Biochemist: The target is a probable NarL family two-component response regulator from bacteria: MNNNMEIENNYDLTDREIEVLKLIVAGQSNKAIGKKLFITHHTVKAHLTQIYKKLGVENRTSAAIKAKDDGIIPHQDSKQP

The starting antibody Fv, numbered sequentially along each chain, is: VH: QVQLQESGPGLVKPSETLSLTCTVSGFSVSDFTKHWVRQAPGKGLEWLGVIYVYGLISYNTPFTSRLTISVDTSKNQFSLKLSSVTAADTAVYYCARVYDDYIDHWGQGTLVTVSS VL: EIVLTQSPDFQSVTPKEKVTITCRASQSVTELLHWYQQKPDQSPKLLIKHTSTLESGIPSRFSGSGSGTDFTLTINSLEAEDAATYYCQQLNSHPYTFGQGTKLEIK

Modelled complex:
Amino acid sequence: MNNNMEIENNYDLTDREIEVLKLIVAGQSNKAIGKKLFITHHTVKAHLTQIYKKLGVENRTSAAIKAKDDGIIPHQDSKQP
Amino acid sequence: QVQLQESGPGLVKPSETLSLTCTVSGFSVSDFTKHWVRQAPGKGLEWLGVIYVYGLISYNTPFTSRLTISVDTSKNQFSLKLSSVTAADTAVYYCARVYDDYIDHWGQGTLVTVSS
Amino acid sequence: EIVLTQSPDFQSVTPKEKVTITCRASQSVTELLHWYQQKPDQSPKLLIKHTSTLESGIPSRFSGSGSGTDFTLTINSLEAEDAATYYCQQLNSHPYTFGQGTKLEIK
Repeated sequence: MNNNMEIENNYDLTDREIEVLKLIVAGQSNKAIGKKLFITHHTVKAHLTQIYKKLGVENRTSAAIKAKDDGIIPHQDSKQP
Repeated sequence: QVQLQESGPGLVKPSETLSLTCTVSGFSVSDFTKHWVRQAPGKGLEWLGVIYVYGLISYNTPFTSRLTISVDTSKNQFSLKLSSVTAADTAVYYCARVYDDYIDHWGQGTLVTVSS
Repeated sequence: EIVLTQSPDFQSVTPKEKVTITCRASQSVTELLHWYQQKPDQSPKLLIKHTSTLESGIPSRFSGSGSGTDFTLTINSLEAEDAATYYCQQLNSHPYTFGQGTKLEIK
């Protein structure tokens, strides 16, 4: 059985939380994330609270670093738009 | 003014492919998260799958081998194909728009009957 | 999979009574728990979003509350037009799931 498909979600992140985390890694603001996903920035913040709790981090910078280092979000050479 | 409307054949033979299209108006099909949901006669609602804004697609577990969801931006439509159907797939099929992680608009629904 | 169990399955009610419908989740869910109303031969309609926020145009006699695994929909003074089937839905985790429904009928 190939278990590598589970690397992206070892922390029980929801699909929505993964989407939010991808945009955090891409350097997007909460308002920009909300516009891109068609959710309010308050909902973005609620997802971030759960993401931080599940990843065991305290802020978005640490979340982005952990997402890359742990292979939750594939490494990409992301240039800021 | 936001509207979703399902269309497709109302009768499908067993073992064939059920094919439905949702035509949307009042918003671009490339925006918002979108769902397909069905309801067998006299039964509850069953979630089938989701298309996220950036094209990620996920299916409910029993349907992963039979269900395909796709988007046609040029026609402002998204579609559902369910292969190898049986009588158990007889249902009203709904397309739906999702805003702020809830369904804010439902299509009118279309009944698909699987019968010889 | 998060199973949502509604109670009761069916209730025959008198107008002006208070009605409480419960939705119990098999695992803790976030505020991503919503309530829909479905009248006969109609599509579902959003009533309550994010556990307790009333959708625009929905009468104030409807309210929602709860957290974790226990959620309620309340109709404070039932109207005849409220005869319908009510569903809770969670968008916390895949697969997204609905409760089995609660059918309200008027006596």

Structural biologist: All the structures and binding effects we discuss are computed predictions, not measurements.

Biochemist: What does heavy D101L do?

Structural biologist: The aspartate forms a salt bridge with target R16 and a hydrogen bond with target H47. Replacing it is expected to reduce affinity greatly. No reliable binding arrangement emerges, probably because leucine can supply neither polar interaction.

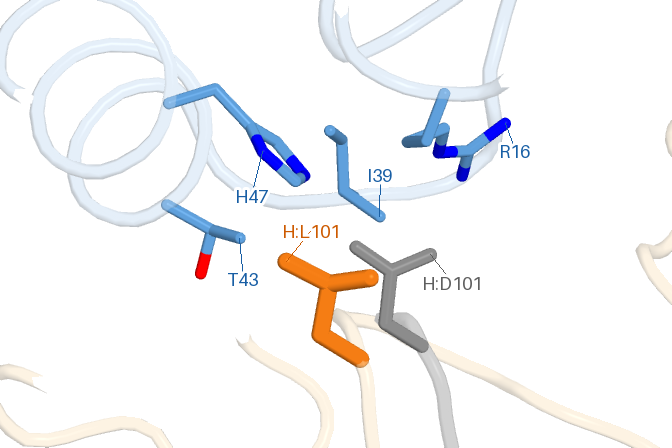
Heavy D101L is shown near target R16, I39, T43 and H47, with the old side chain gray, the new one orange and target residues blue. These views use one predicted model apiece and draw its polar contacts as dashes; the text goes by what most predictions agree on, which may be fewer bonds.

Biochemist: How about heavy F32Y/I57V with light N92A?

Structural biologist: Heavy F32 rests against target F38, heavy I57 has no lasting contact, and light N92 grazes target T14. This mutant is expected to reduce affinity sharply. The complex is too uncertain for contacts to explain why.

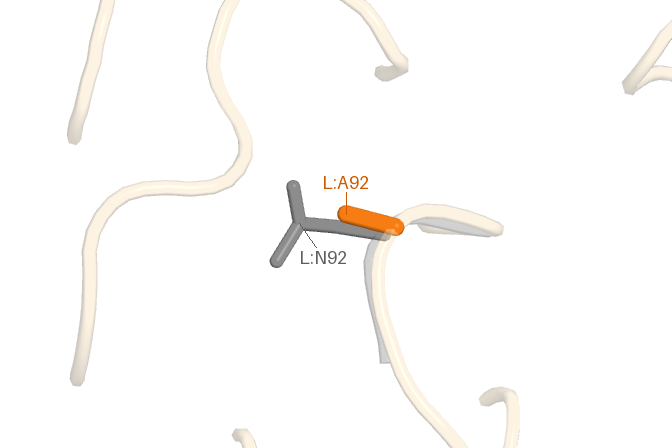
Light N92A is overlaid on the earlier design's pose, with no target residue close enough to draw.

Biochemist: And heavy F32Y/V53I/Y99W?

Structural biologist: Heavy F32 and Y99 both meet target F38, while heavy V53 touches target L37. A large reduction in affinity is expected, with no dependable pose. All three side chains grow, so crowding is plausible, but I cannot single one out.

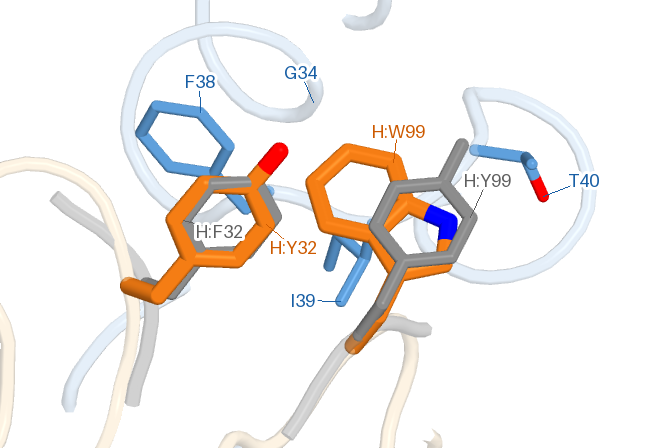
Heavy F32Y/Y99W is overlaid on the earlier pose beside target G34, F38, I39 and T40.

Biochemist: What happens with heavy Y54L alone?

Structural biologist: This CDR-H2 tyrosine lies against K36 and L37 on a target helix. The edit is expected to enhance affinity greatly, and this becomes the working design. Leucine keeps both contacts and adds target E19 and L23, while the backbones of heavy V53 and L54 gain hydrogen bonds to target E19. The smaller, branched side chain probably fits more snugly, letting the loop's backbone reach the carboxylate.

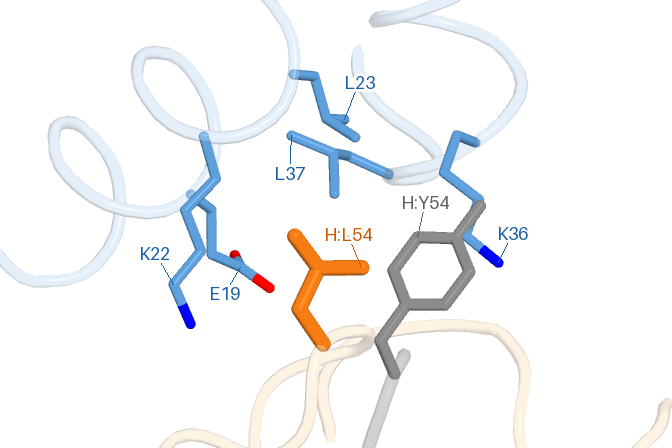
Heavy Y54L appears with target E19, K22, L23, K36 and L37.

Biochemist: From there, what about heavy Y52F/L54Y/S58T?

Structural biologist: Heavy Y52 touches target D15 and E19, heavy L54 has the contacts just described, and heavy S58 hydrogen-bonds to target D15. The combination is expected to reduce affinity substantially. Heavy F52 and T58 keep their predecessors' contacts, but heavy Y54 reaches only target K36 and L37, and both backbone bonds to target E19 vanish. That makes the restored tyrosine the likeliest cause.

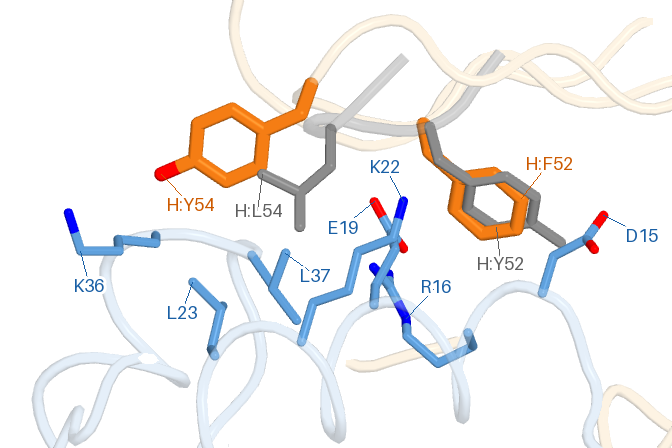
Heavy Y52F/L54Y is drawn with target D15, R16, E19, K22, L23, K36 and L37.

Biochemist: What does light L32F do?

Structural biologist: That leucine has no consistent target contact. Affinity is expected to stay about the same, so the edit is not kept. Phenylalanine reaches target T43 and H47, but heavy V53 loses its backbone bond to target E19. The gain and loss may cancel.

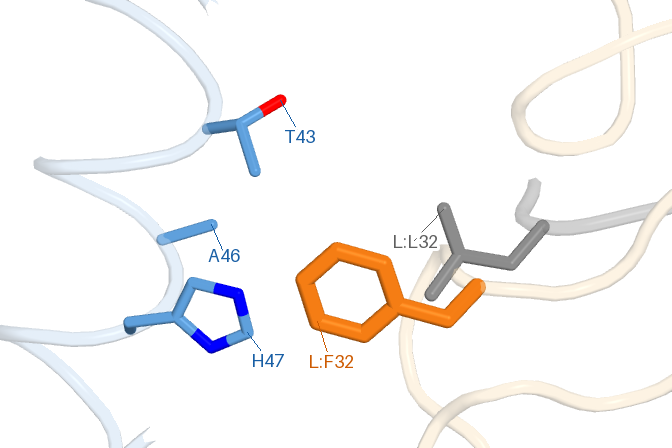
Light L32F is shown beside target T43, A46 and H47.

Biochemist: How does heavy D31P/Y52H fare?

Structural biologist: Heavy D31 leans on target F38, and heavy Y52 on target D15 and E19. The pair is expected to reduce affinity strongly. Those contacts persist and histidine adds a hydrogen bond to target D15, while heavy T33 loses its bond to target R16. The contacts don't clearly explain so large a drop, though proline might strain the loop.

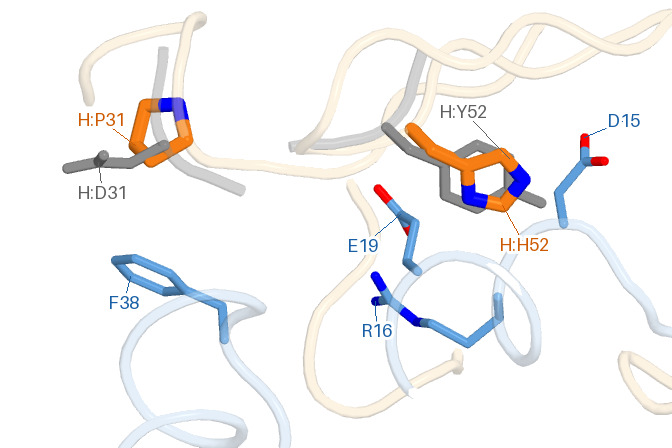
Heavy D31P/Y52H appears alongside target D15, R16, E19 and F38.

Biochemist: And heavy Y52H/L54D?

Structural biologist: Both old residues touch target E19, with the tyrosine also on target D15 and the leucine on target L23, K36 and L37. Expected affinity is greatly reduced, and the binding geometry is unresolved. Aspartate would plausibly suit neither the target's leucines nor its negatively charged E19, although histidine may contribute too.

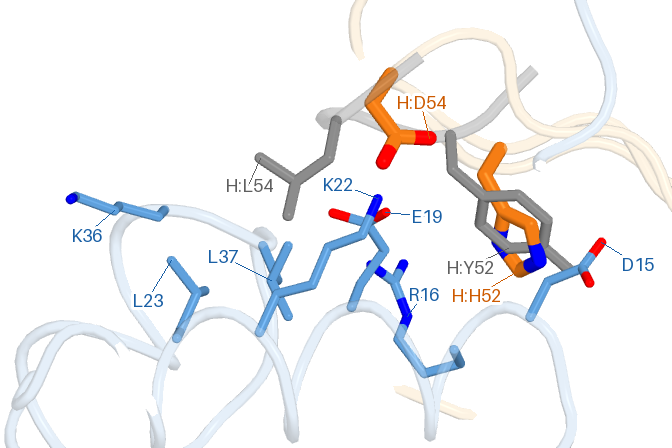
Heavy Y52H/L54D is shown with target D15, R16, E19, K22, L23, K36 and L37.

Biochemist: What about heavy F32V/Y52N with light H94Y?

Structural biologist: Heavy F32 contacts target F38, heavy Y52 contacts target D15 and E19, and light H94 also sits against target D15. These edits are expected to reduce affinity severely. No convincing complex is predicted. Losing two aromatic rings may remove useful packing, but the light edit cannot be excluded.

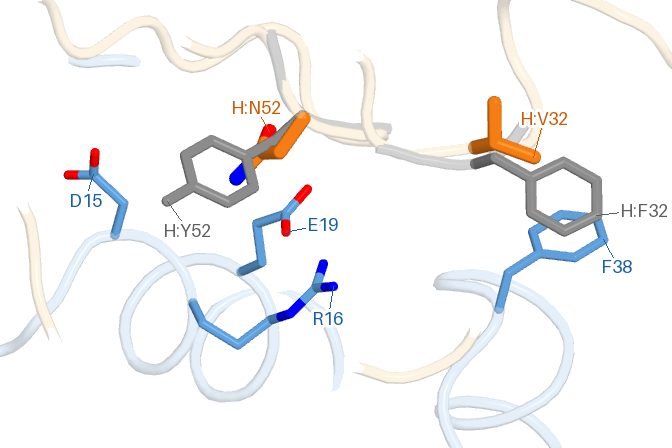
Heavy F32V/Y52N is superimposed on the earlier pose near target D15, R16, E19 and F38.

Biochemist: How about light T30L/H94S?

Structural biologist: In the working design, light T30 has no stable contact and light H94 rests on target D15. The pair is expected to enhance affinity, and both edits carry forward. Light L30 reaches target Q50, while light S94 only brushes target D15. Heavy Y52 gains a hydrogen bond to that aspartate and light S93 meets target T14, although heavy V53 loses its bond to target E19. Leucine's reach and the room freed by serine may both help.

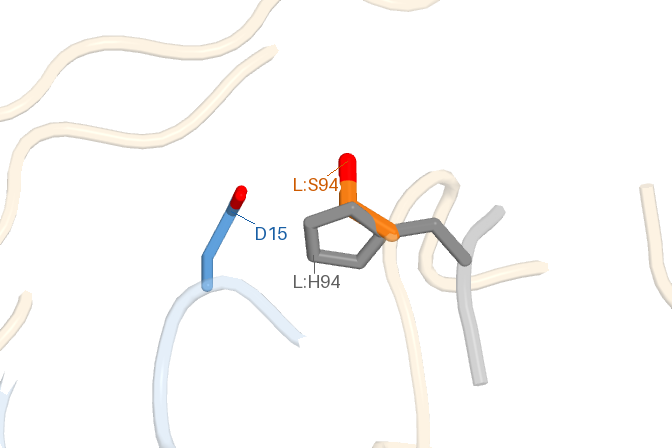
Light H94S is drawn beside target D15.

Biochemist: What comes of heavy F32L/L54K with light N92F?

Structural biologist: Heavy F32 touches target F38, heavy L54 sits among target E19, L23, K36 and L37, and light N92 skims target T14. A steep reduction in affinity is expected. Heavy L32 keeps its contact and light F92 meets target T14 and Q50, but heavy K54 makes only glancing contacts. Heavy V53 shifts from target L37 to F38, and heavy T33 releases target R16. Lysine probably suits this partly nonpolar, lysine-flanked patch poorly, though its effect is not isolated.

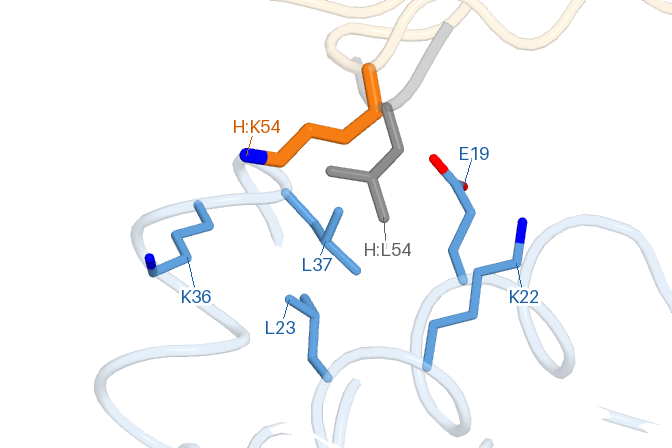
Heavy L54K appears among target E19, K22, L23, K36 and L37.

Biochemist: And heavy D100F with light L32Q?

Structural biologist: Heavy D100, in CDR-H3, pairs backbone to backbone with target F38, lies against target I39 and T40, and hydrogen-bonds to target T40 and T43. Light L32 scarcely reaches target H47. The mutant is expected to reduce affinity greatly and has no trustworthy pose. Phenylalanine's side chain cannot make those hydrogen bonds, which is a likely reason.

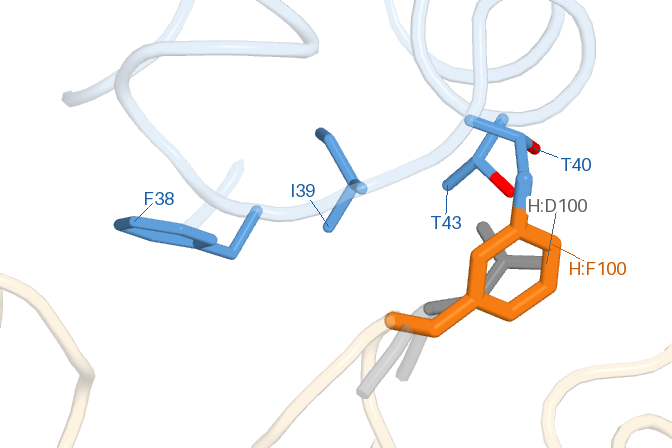
Heavy D100F is shown with target F38, I39, T40 and T43.

Biochemist: What about heavy V53M/D100F?

Structural biologist: Heavy V53 contacts target L37, and heavy D100 holds the same network. Here too, expected affinity is sharply reduced and the placement is uncertain. The shared edit points toward heavy D100, without clearing methionine.

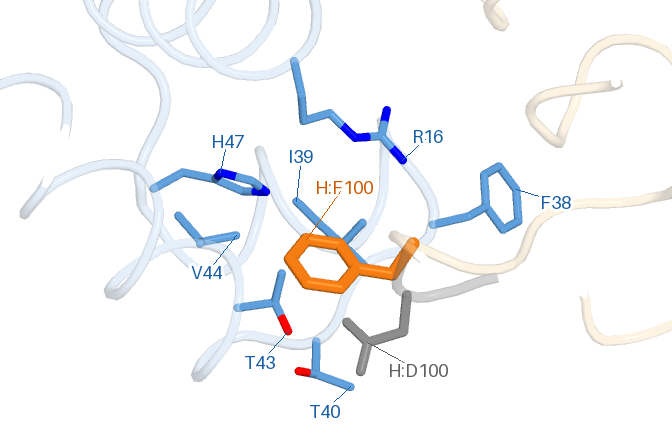
Heavy D100F is overlaid on the earlier pose with target R16, F38, I39, T40, T43, V44 and H47.

Biochemist: How does heavy F32Y/T33A/L56D fare?

Structural biologist: Heavy F32 meets target F38, heavy T33 hydrogen-bonds to target R16, and heavy L56 touches target D15. Together the edits are expected to enhance affinity, so all three join the working design. Heavy Y32 keeps its contact, heavy A33 has no steady partner, and heavy D56 forms a salt bridge with target K22. Heavy L54 also reaches that lysine and light S94 bonds to target D15, while light S93 leaves target T14. The new charge pair may outweigh the lost contacts, but the credit belongs to the set.

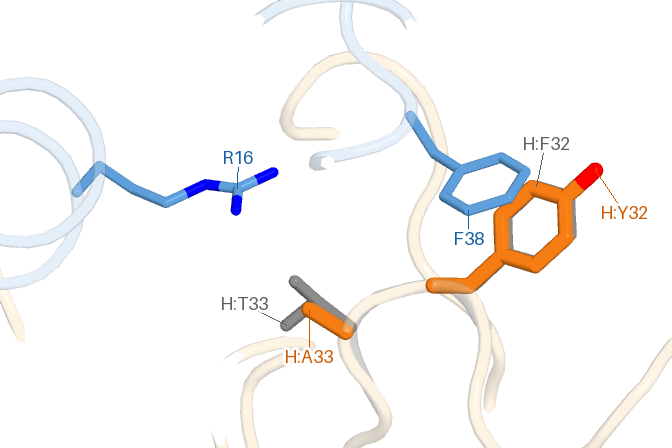
Heavy F32Y/T33A is drawn near target R16 and F38.

Biochemist: What happens with heavy Y32M/D100N and light S94K?

Structural biologist: Heavy Y32 rests on target F38, heavy D100 bonds to target F38, T40 and T43, and light S94 bonds to target D15. This is expected to reduce affinity drastically, leaving no well-defined complex. The threonines may prefer a carboxylate to an amide, though either other edit could matter.

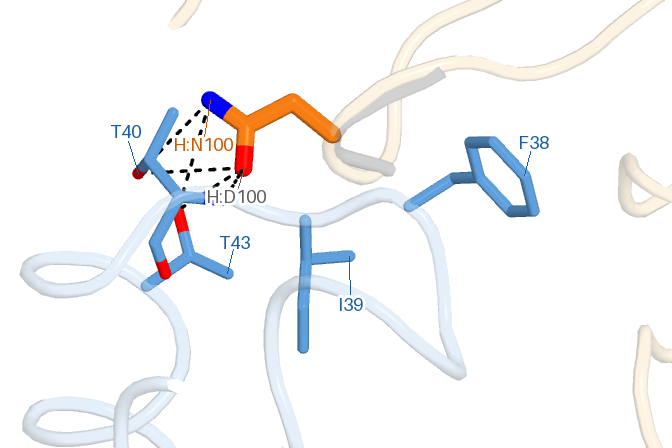
Heavy D100N appears beside target F38, I39, T40 and T43.

Biochemist: And heavy Y32M/Y99M with light N92Q?

Structural biologist: Both tyrosines contact target F38, and light N92 grazes target T14. A large reduction in affinity is expected. Both methionines retain that phenylalanine contact, light Q92 brushes target T14 and E17, and light E31 bonds to target H42, but heavy L54 loses target L37. Flexible methionines may be poor substitutes for aromatic rings, though the contacts do not settle it.

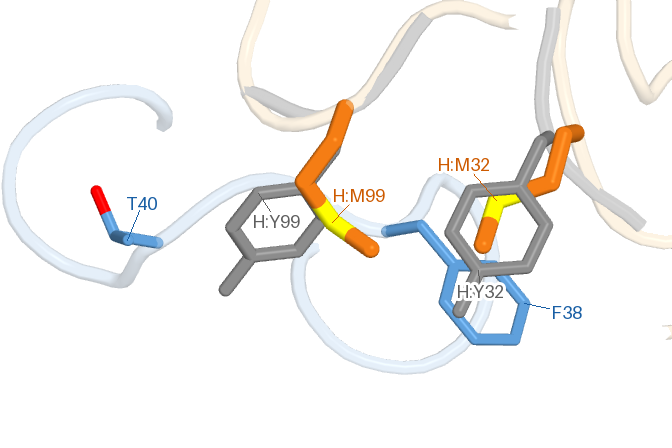
Heavy Y32M/Y99M is shown with target F38 and T40.

Biochemist: Which design comes out best overall?

Structural biologist: The one with heavy F32Y/T33A/Y54L/L56D and light T30L/H94S. Its interface is confidently modelled, and its edits are expected to enhance affinity greatly over the start: VH: QVQLQESGPGLVKPSETLSLTCTVSGFSVSDYAKHWVRQAPGKGLEWLGVIYVLGDISYNTPFTSRLTISVDTSKNQFSLKLSSVTAADTAVYYCARVYDDYIDHWGQGTLVTVSS VL: EIVLTQSPDFQSVTPKEKVTITCRASQSVLELLHWYQQKPDQSPKLLIKHTSTLESGIPSRFSGSGSGTDFTLTINSLEAEDAATYYCQQLNSSPYTFGQGTKLEIK

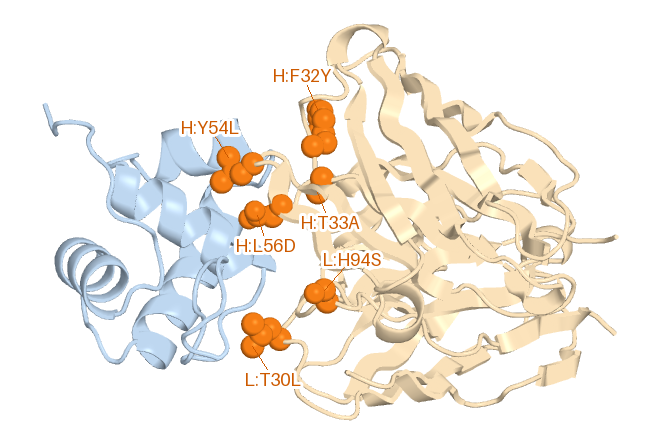
The whole final complex shows the target in pale blue and the binder in pale orange, with side chains that differ from the start as orange spheres.

Biochemist: So what does this target want from a binder?

Structural biologist: The predictions favor two CDR-H3 aspartates: heavy D100 for target T40 and T43, and heavy D101 for target R16 and H47. They also favor leucine at heavy 54, nestled against target L23 and L37 with its backbone bonded to target E19. Only heavy 54 and 101 have single edits behind them.

Combined edits suggest aromatic rings at heavy 32 and 99 around target F38, tyrosine at heavy 52 and a small polar residue at light 94 for target D15, aspartate at heavy 56 for target K22, and leucine at light 30 for target Q50. The predictions argue against replacing either CDR-H3 aspartate, putting a bulky ring or a charge at heavy 54, or enlarging several residues around target L37 and F38 at once.